The target is the tripartite motif-containing protein 2-like from Saccostrea cucullata.

Target sequence: MCENRNLDICGADCEAQAVVVVNQAGTPQFKYTGHPSTTKEEKFYPHGITTDSQSLILIADYYNKSVHIIDQDGQFLRFINKCDLENPWSLCVDTRDNLFVAENMSCKVKKIKYL

Starting minibinder: SLAKRNKLIIRISKKLSKAIKAGNFKKSVKLMKKFLKYADHKEKLGRFLMNKLFKMLVEKYAQEENPPYEIHV

Predicted structure:
């Protein structure tokens, strides 16, 4: 769970196969259930979630070996999947918008420039 | 069993937290790999501990000149 720059609260629920975003009052803003290109292959399994300085939301999709980037309104922008991610579990962004990803199966940490 | 696994990952997480705070990145990476081996990604406790510990590790890493992680650019 994390807070975005617009003060919305972003939560990943892998059991529900969804990311849910609520405002500070707890009112649902949107629900993101993955992208059609990946849900045809594997269920959306959002493990880690974080936001960056531009209010983008980054989501580790454990089974689809990718990170989803969506905007603060829930619109899909792109994947990060060219770095041979192996079951991304946890992620966070530093103050310079570098993405760090922990991979479960490989037991590696990767630092990614995604902008 | 779940109870045995939870006790194990809690014990590993305490050692990992101590190693991170001490700046012992070699030990931290070893303990992180051990945590990843035993934690079940489908279990809430494992997910919570992993996310907490990973954030701690990355924050401490940002203070170091020669980090022990594999880096992609």
């Amino acid at each position: 769970m994390c807070e975005n720059r617009n003060l919305d609260i972003c939560g990943a629920d892998c059991e529900a196969q969804a990311v849910v975003v609520v405002n500070q009052a707890g009112t649902p803003q949107f629900k993101y259930t993955g992208h059609p290109s990946t849900t045809k292959e594997e269920k959306f399994y959002p493990h880690g979630i974080t936001t960056d300085s531009q209010s983008l939301i980054l989501i580790a999709d454990y089974y689809n070996k990718s990170v989803h980037i969506i905007d603060q309104d829930g619109q899909f922008l792109r994947f990060i999947n060219k770095c041979d991610l192996e079951n991304p579990w946890s992620l966070c962004v530093d103050t310079r918008d570098n993405l760090f990803v922990a991979e479960n199966m490989s037991c590696k940490v990767k630092k990614i420039k995604y902008l | 069993s779940l109870a045995k696994r939870n006790k194990l990952i809690i014990r590993i997480s305490k050692k990992l937290s101590k190693a991170i705070k001490a700046g012992n990145f070699k030990k931290s990476v070893k303990l992180m790999k051990k945590f990843l081996k035993y934690a079940d990604h489908k279990e809430k406790l494992g997910r919570f501990l992993m996310n907490k510990l990973f954030k701690m590790l990355v924050e401490k890493y940002a203070q170091e000149e020669n980090p022990p992680y594999e880096i992609h650019v």

The structures and binding outcomes described here all came from computation, and none was measured.

The first mutant carried Y69F, in the binder's C-terminal strand, and computed binding went up. The tyrosine had rested against the target's V109, and phenylalanine kept that contact while also reaching the target's F100. A ring without a hydroxyl probably suited these oily neighbours better. Elsewhere, the binder's A62 met F100, while its H41 lost a hydrogen bond to the target's Y63. This mutant became the running best.

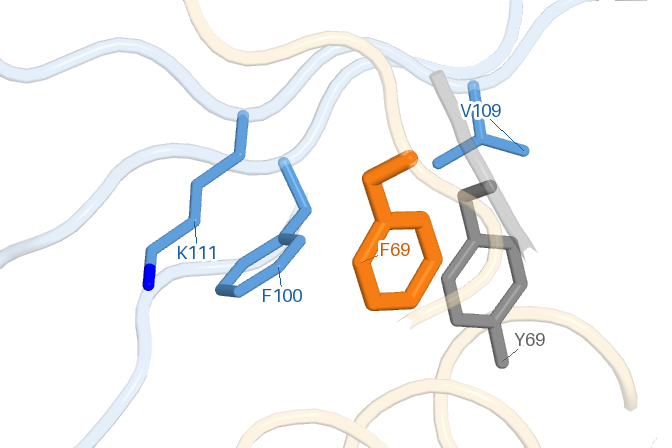
Y69F beside the target's F100, V109 and K111, with the old side chain in gray, the new one in orange and target residues in blue. Each close-up shows one of several predicted models, with close polar atoms joined by dashes; only those that persist from model to model count as bonds in the text.

F54K, in the binder's third helix, made a far poorer predicted binder. The phenylalanine had covered a largely nonpolar stretch of the target's strands, including L91, C92, F100, A102 and V109. With lysine there, the model could not place the binder reliably. Burying a charge against such a surface is costly, which may be the reason. The mutation was dropped.

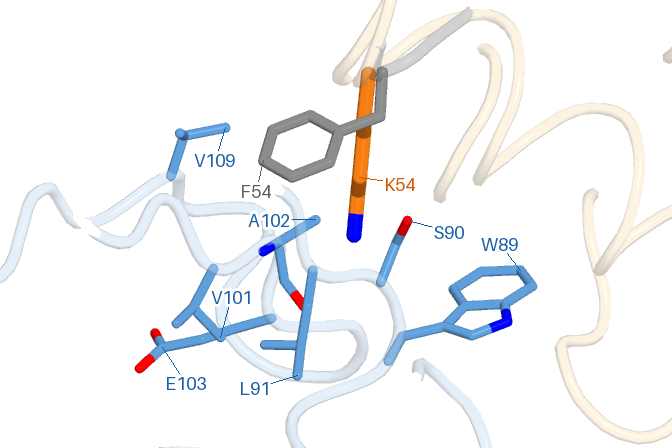
F54K laid onto the earlier design's pose, near the target's W89, S90, L91, A102 and V109.

With P67F, in the loop before the binder's strand, the design was more likely to bind, by the model. Proline had made no lasting contact with the target, whereas phenylalanine reached V109. The gain plausibly came from covering more of the hydrophobic surface that the binder's F69 already used, though removing proline may also have freed the loop. P67F joined the running best.

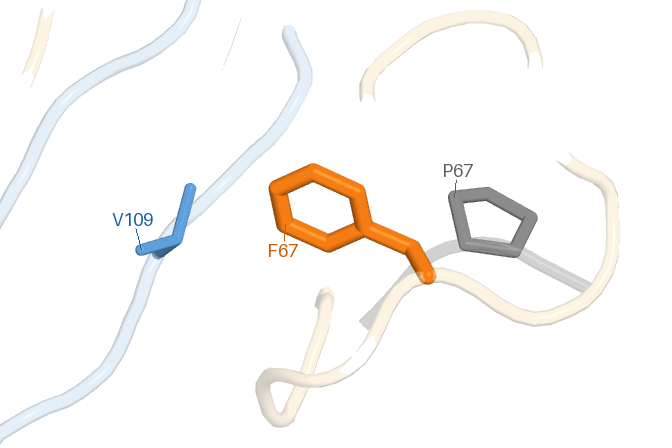
P67F and the target's V109.

Computed binding fell sharply with F54V. Valine replaced the ring that had spanned the target's surface from S90 to V109, and no dependable bound arrangement emerged. It is nonpolar but much shorter, so this version of the binder may have relied on the ring's reach. Phenylalanine stayed.

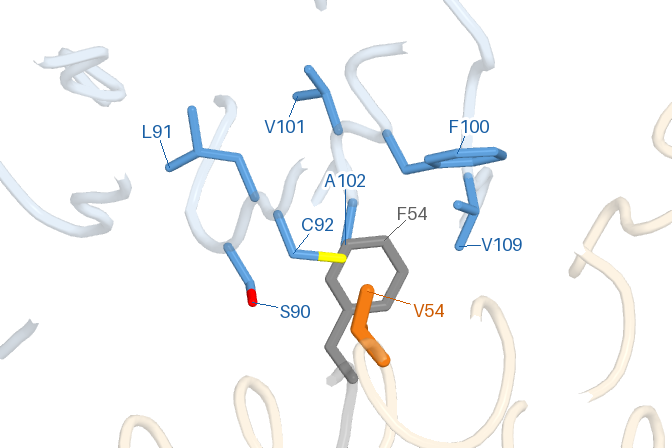
F54V among the target's S90, L91, C92, F100, A102 and V109.

V58P, further along the third helix, left the design much less likely to bind, by the model. Proline touched the target's C92 and F100 just as valine had, but there were losses further on. The binder's A62 left F100, its E70 lost a backbone hydrogen bond to V109, and its H72 came away from K110. Proline cannot donate the backbone hydrogen bond that a helix needs, so it probably distorted the helix and displaced what followed. It was not kept.

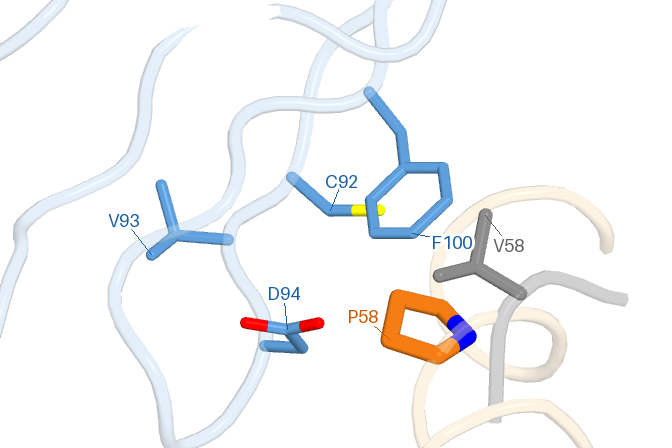
V58P beside the target's C92, V93, D94 and F100.

R47H, also in the third helix, left computed binding about where it was. Arginine had lain against the target's C14 and H47. The new histidine stayed with the target's H47, gave up C14 and formed a hydrogen bond to the target's W89. The exchange seems to have been an even one, and the running best kept its arginine.

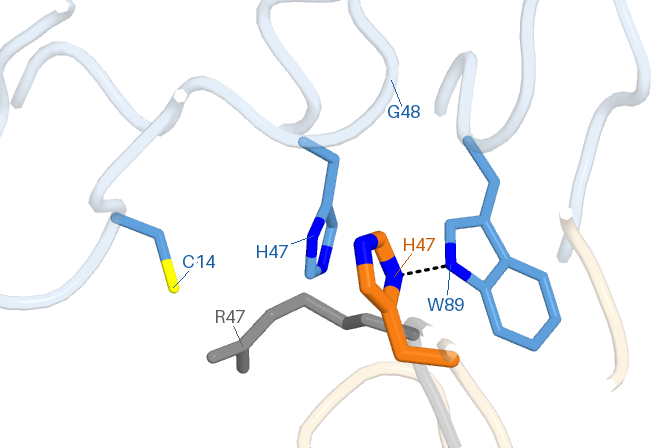
R47H with the target's C14, H47, G48 and W89.

The mutant with A62Q, in the loop after the third helix, was neither a better nor a poorer predicted binder. Alanine had touched the target's F100, while glutamine only grazed D94 and T95. The contact between alanine and F100 was apparently dispensable. A62Q was not carried forward.

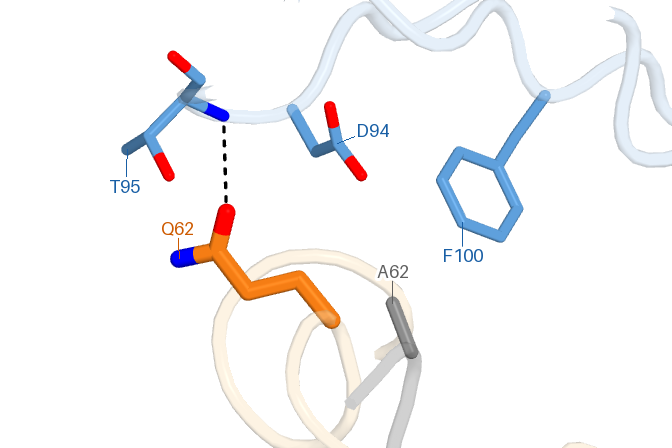
A62Q near the target's D94, T95 and F100.

A62I, at the same spot, sent computed binding far down. Isoleucine also lost the target's F100 and merely brushed D94. Those contacts resemble glutamine's and do not explain the difference. One possibility is that a side chain branching so close to the backbone strained the loop. Alanine remained.

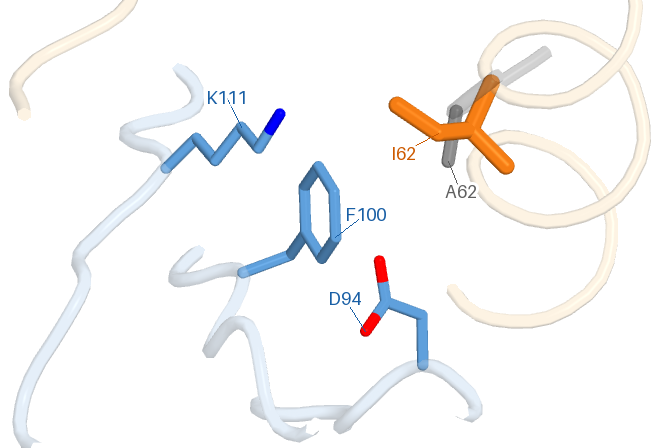
A62I near the target's D94, F100 and K111.

H41S, in the loop ahead of the binder's third helix, gave a much poorer predicted binder. The histidine had nestled among the target's H47, Y62, Y63 and W89, with a hydrogen bond to H47. Serine still bonded to H47 through the backbone and touched Y62 and W89, but it no longer lay against H47 or Y63. This aromatic cluster seems to favor a flat, polar ring that serine is too small to replace. The mutation was set aside.

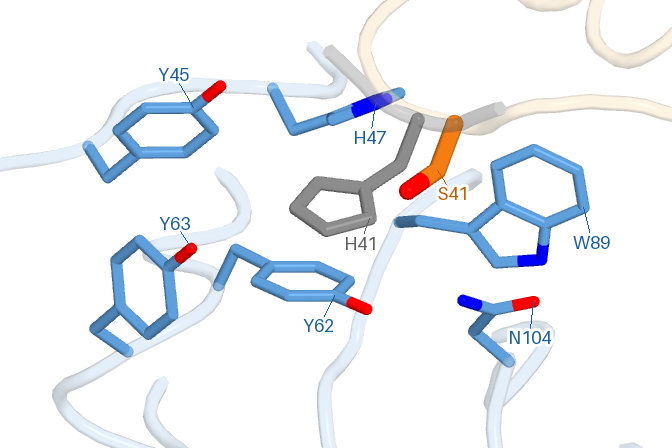
H41S among the target's Y45, H47, Y62, Y63, W89 and N104.

Computed binding rose with M50L, in the third helix. Methionine and leucine both sat against the target's W89 and S90, so the contacts offer no clear explanation. Leucine is less flexible and favors helices, and it may have presented a steadier nonpolar surface to the tryptophan. This mutant became the running best.

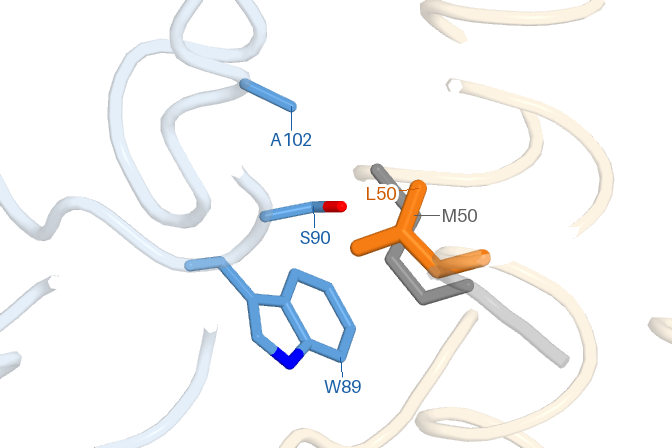
M50L beside the target's W89, S90 and A102.

A39R, in the loop after the binder's second helix, made binding far less likely, by the model. The small alanine had been tucked against the target's W89, and with arginine the prediction settled on no trustworthy complex. There was probably no room for a long, charged side chain so near that ring. Alanine was retained.

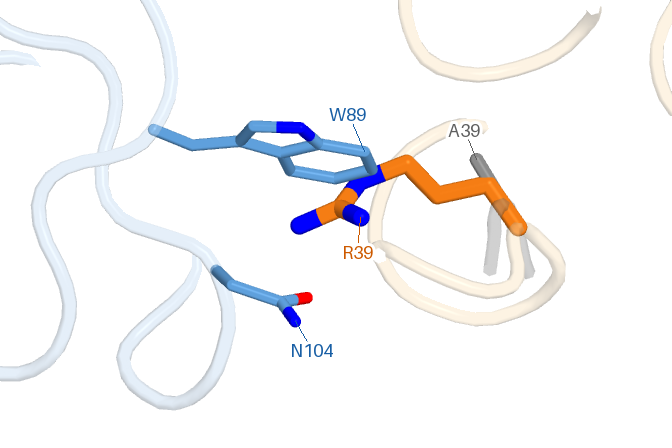
A39R laid onto the earlier design's pose, beside the target's W89 and N104.

The next mutant combined K33A, in the second helix, with F54L, and it was a better predicted binder. Position 33 only skimmed the target's C107, whether as lysine or alanine. Leucine at 54 held on to the target's S90, L91, C92 and V109 but let go of F100, V101 and A102. Meanwhile the binder's L36 gained A102 and K108, and its L50 also reached A102. The helices may have settled differently around the smaller side chain, but neither mutation was tested alone, so the credit cannot be assigned. Both entered the running best.

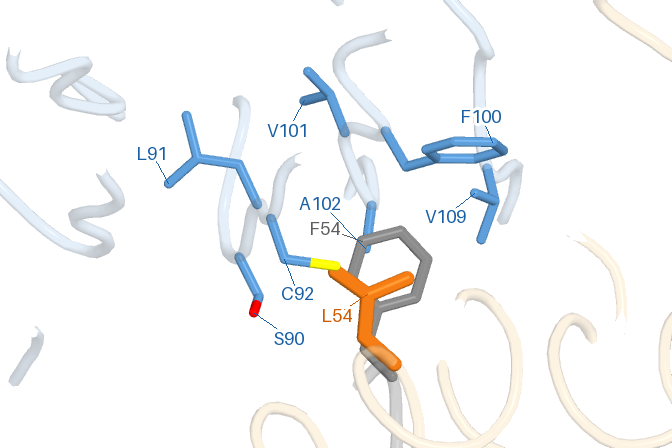
F54L among the target's S90, L91, C92, F100, A102 and V109.

L54V then made little difference to computed binding. Where leucine had made firm contact, valine only brushed the target's S90, C92 and A102. Other binder residues stepped in: L57 reached V109, F69 regained F100 and Q63 formed a hydrogen bond to D94, although F67 lost F100 and V109. Valine had been very costly at this position earlier, which suggests that the intervening mutations had made the interface less dependent on a large side chain here. Leucine stayed.

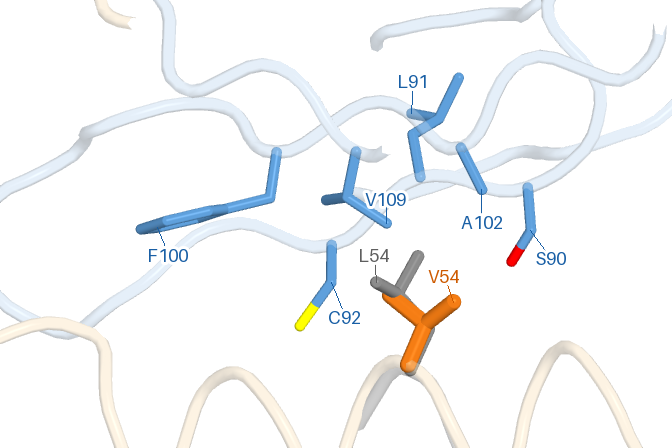
L54V with the target's S90, L91, C92, F100, A102 and V109.

With A62W, the design was about as likely to bind as the running best, by the model. Alanine by now touched the target's D94 and F100 and made a backbone hydrogen bond to K111. Tryptophan kept that bond and the D94 contact, and traded F100 for R96. Since so large a ring was tolerated, bulk alone seems an unlikely explanation for isoleucine's earlier result, although the surrounding design had changed. The mutation was not adopted.

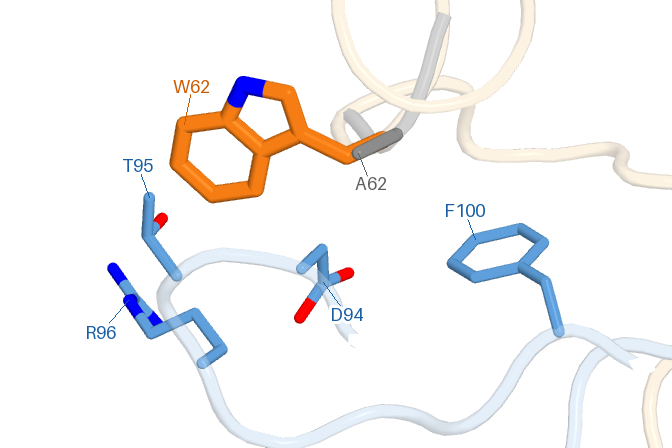
A62W beside the target's D94, T95, R96 and F100.

Computed binding held steady with E70D, in the binder's strand. Glutamate and aspartate both lay against the target's K111. Each puts a negative charge near that lysine, and the difference in length seemed to matter little. The running best kept glutamate.

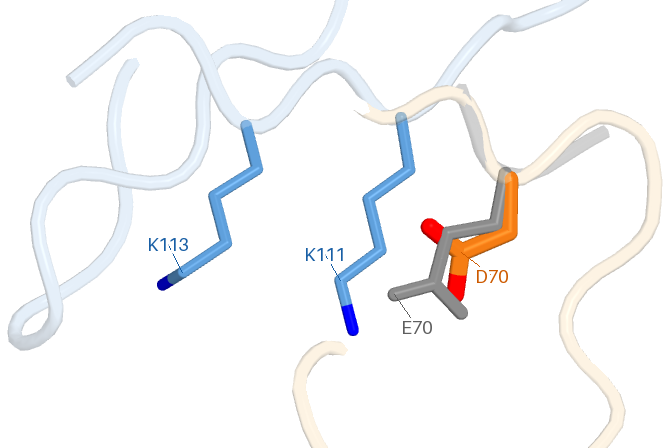
E70D near the target's K111 and K113.

R47H, tried again on the newer running best, was once more about as good a predicted binder. Like arginine, the histidine touched the target's H47, and it again added a hydrogen bond to W89. An extra hydrogen bond need not help, perhaps because the same groups could otherwise bond to water. Arginine remained.

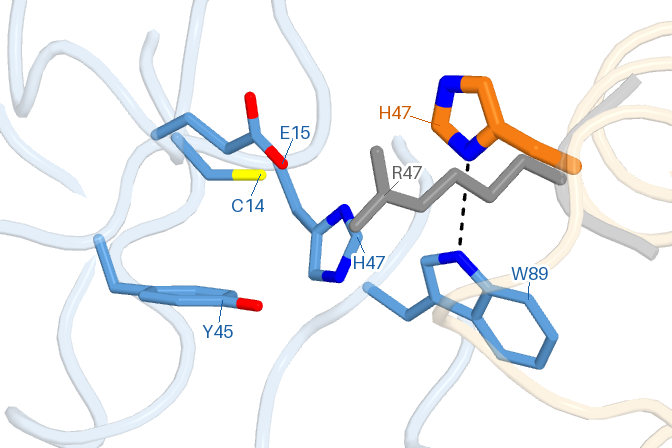
R47H with the target's C14, E15, Y45, H47 and W89.

When L50K was paired with I71E, in the binder's strand, computed binding dropped steeply. Lysine at 50 still touched the target's W89 and S90 and bonded to the backbone of its H47, but lost A102. Isoleucine at 71 had rested against the target's C83 and K110 while its backbone paired with K111 and K113. Glutamate made a salt bridge with K111 but lost that pairing and both side-chain contacts. A charge beside W89, a disrupted strand pairing or both could account for the drop. Neither mutation was kept.

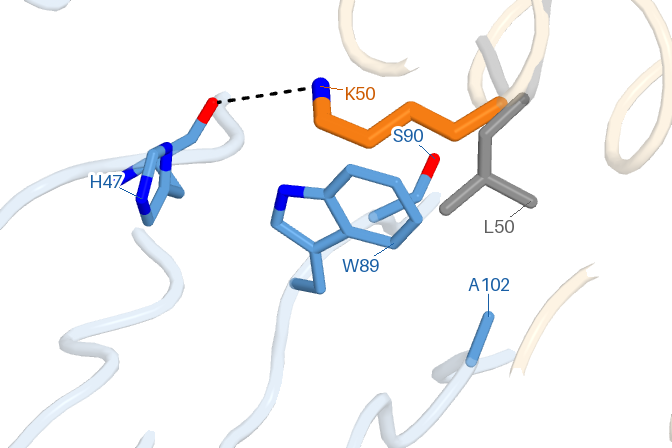
L50K among the target's H47, W89, S90 and A102.

I71Y produced a better predicted binder. Tyrosine preserved the backbone hydrogen bonds to the target's K111 and K113, kept the contacts with C83 and K110, and extended to I112. Aromatic residues sit well in strands, and the larger ring probably covered more nonpolar surface without disturbing the pairing. This mutant became the running best.

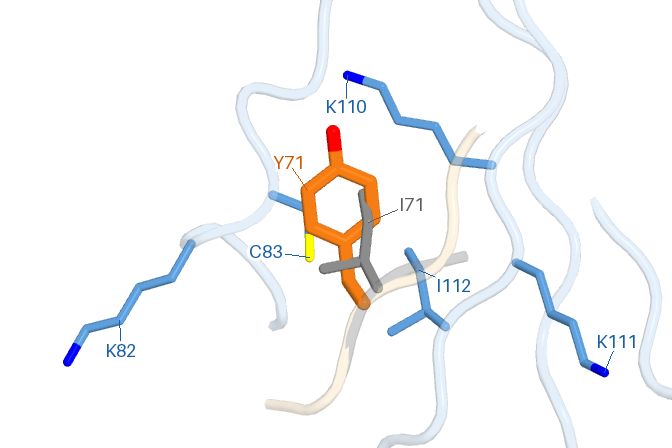
I71Y beside the target's K82, C83, K110, K111 and I112.

The best design overall carried K33A, M50L, F54L, P67F, Y69F and I71Y. It was a far better predicted binder than the starting design, and its interface was modelled with confidence.

Final sequence: SLAKRNKLIIRISKKLSKAIKAGNFKKSVKLMAKFLKYADHKEKLGRFLLNKLLKMLVEKYAQEENFPFEYHV

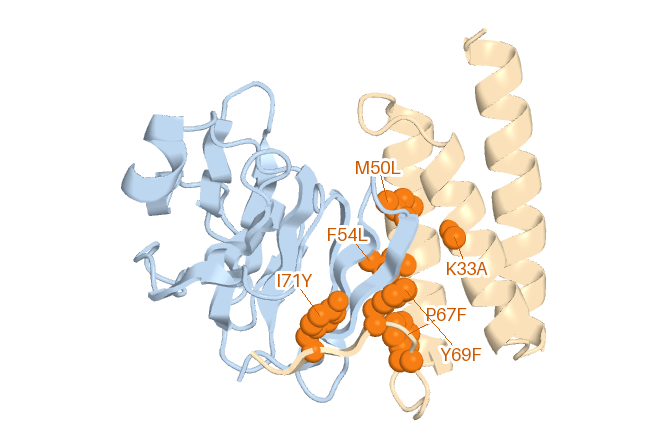
The whole final complex, with the target in pale blue, the binder in pale orange and the side chains that differ from the start as orange spheres.

Around the target's W89, the predictions favor close, mostly nonpolar contact from the binder: leucine at 36 and 50, a small alanine at 39, and a histidine at 41 that fits among the target's H47, Y62 and W89. On the neighbouring surface formed by L91, C92, F100 and V109, they favor hydrophobic side chains at binder positions 54 and 58, with phenylalanine at 67. Leucine served at 54, where the size needed depended on the rest of the design. Along the target's strand from K108 to K113, they favor a binder strand paired backbone to backbone, carrying phenylalanine at 69 and tyrosine at 71.

Binder positions 47, 62 and 70 tolerated some substitutions without any predicted gain. The predictions argue against a long charged residue at 39, lysine at 54, serine at 41, proline in the helix at 58, isoleucine at 62, and the combination of lysine at 50 with glutamate at 71.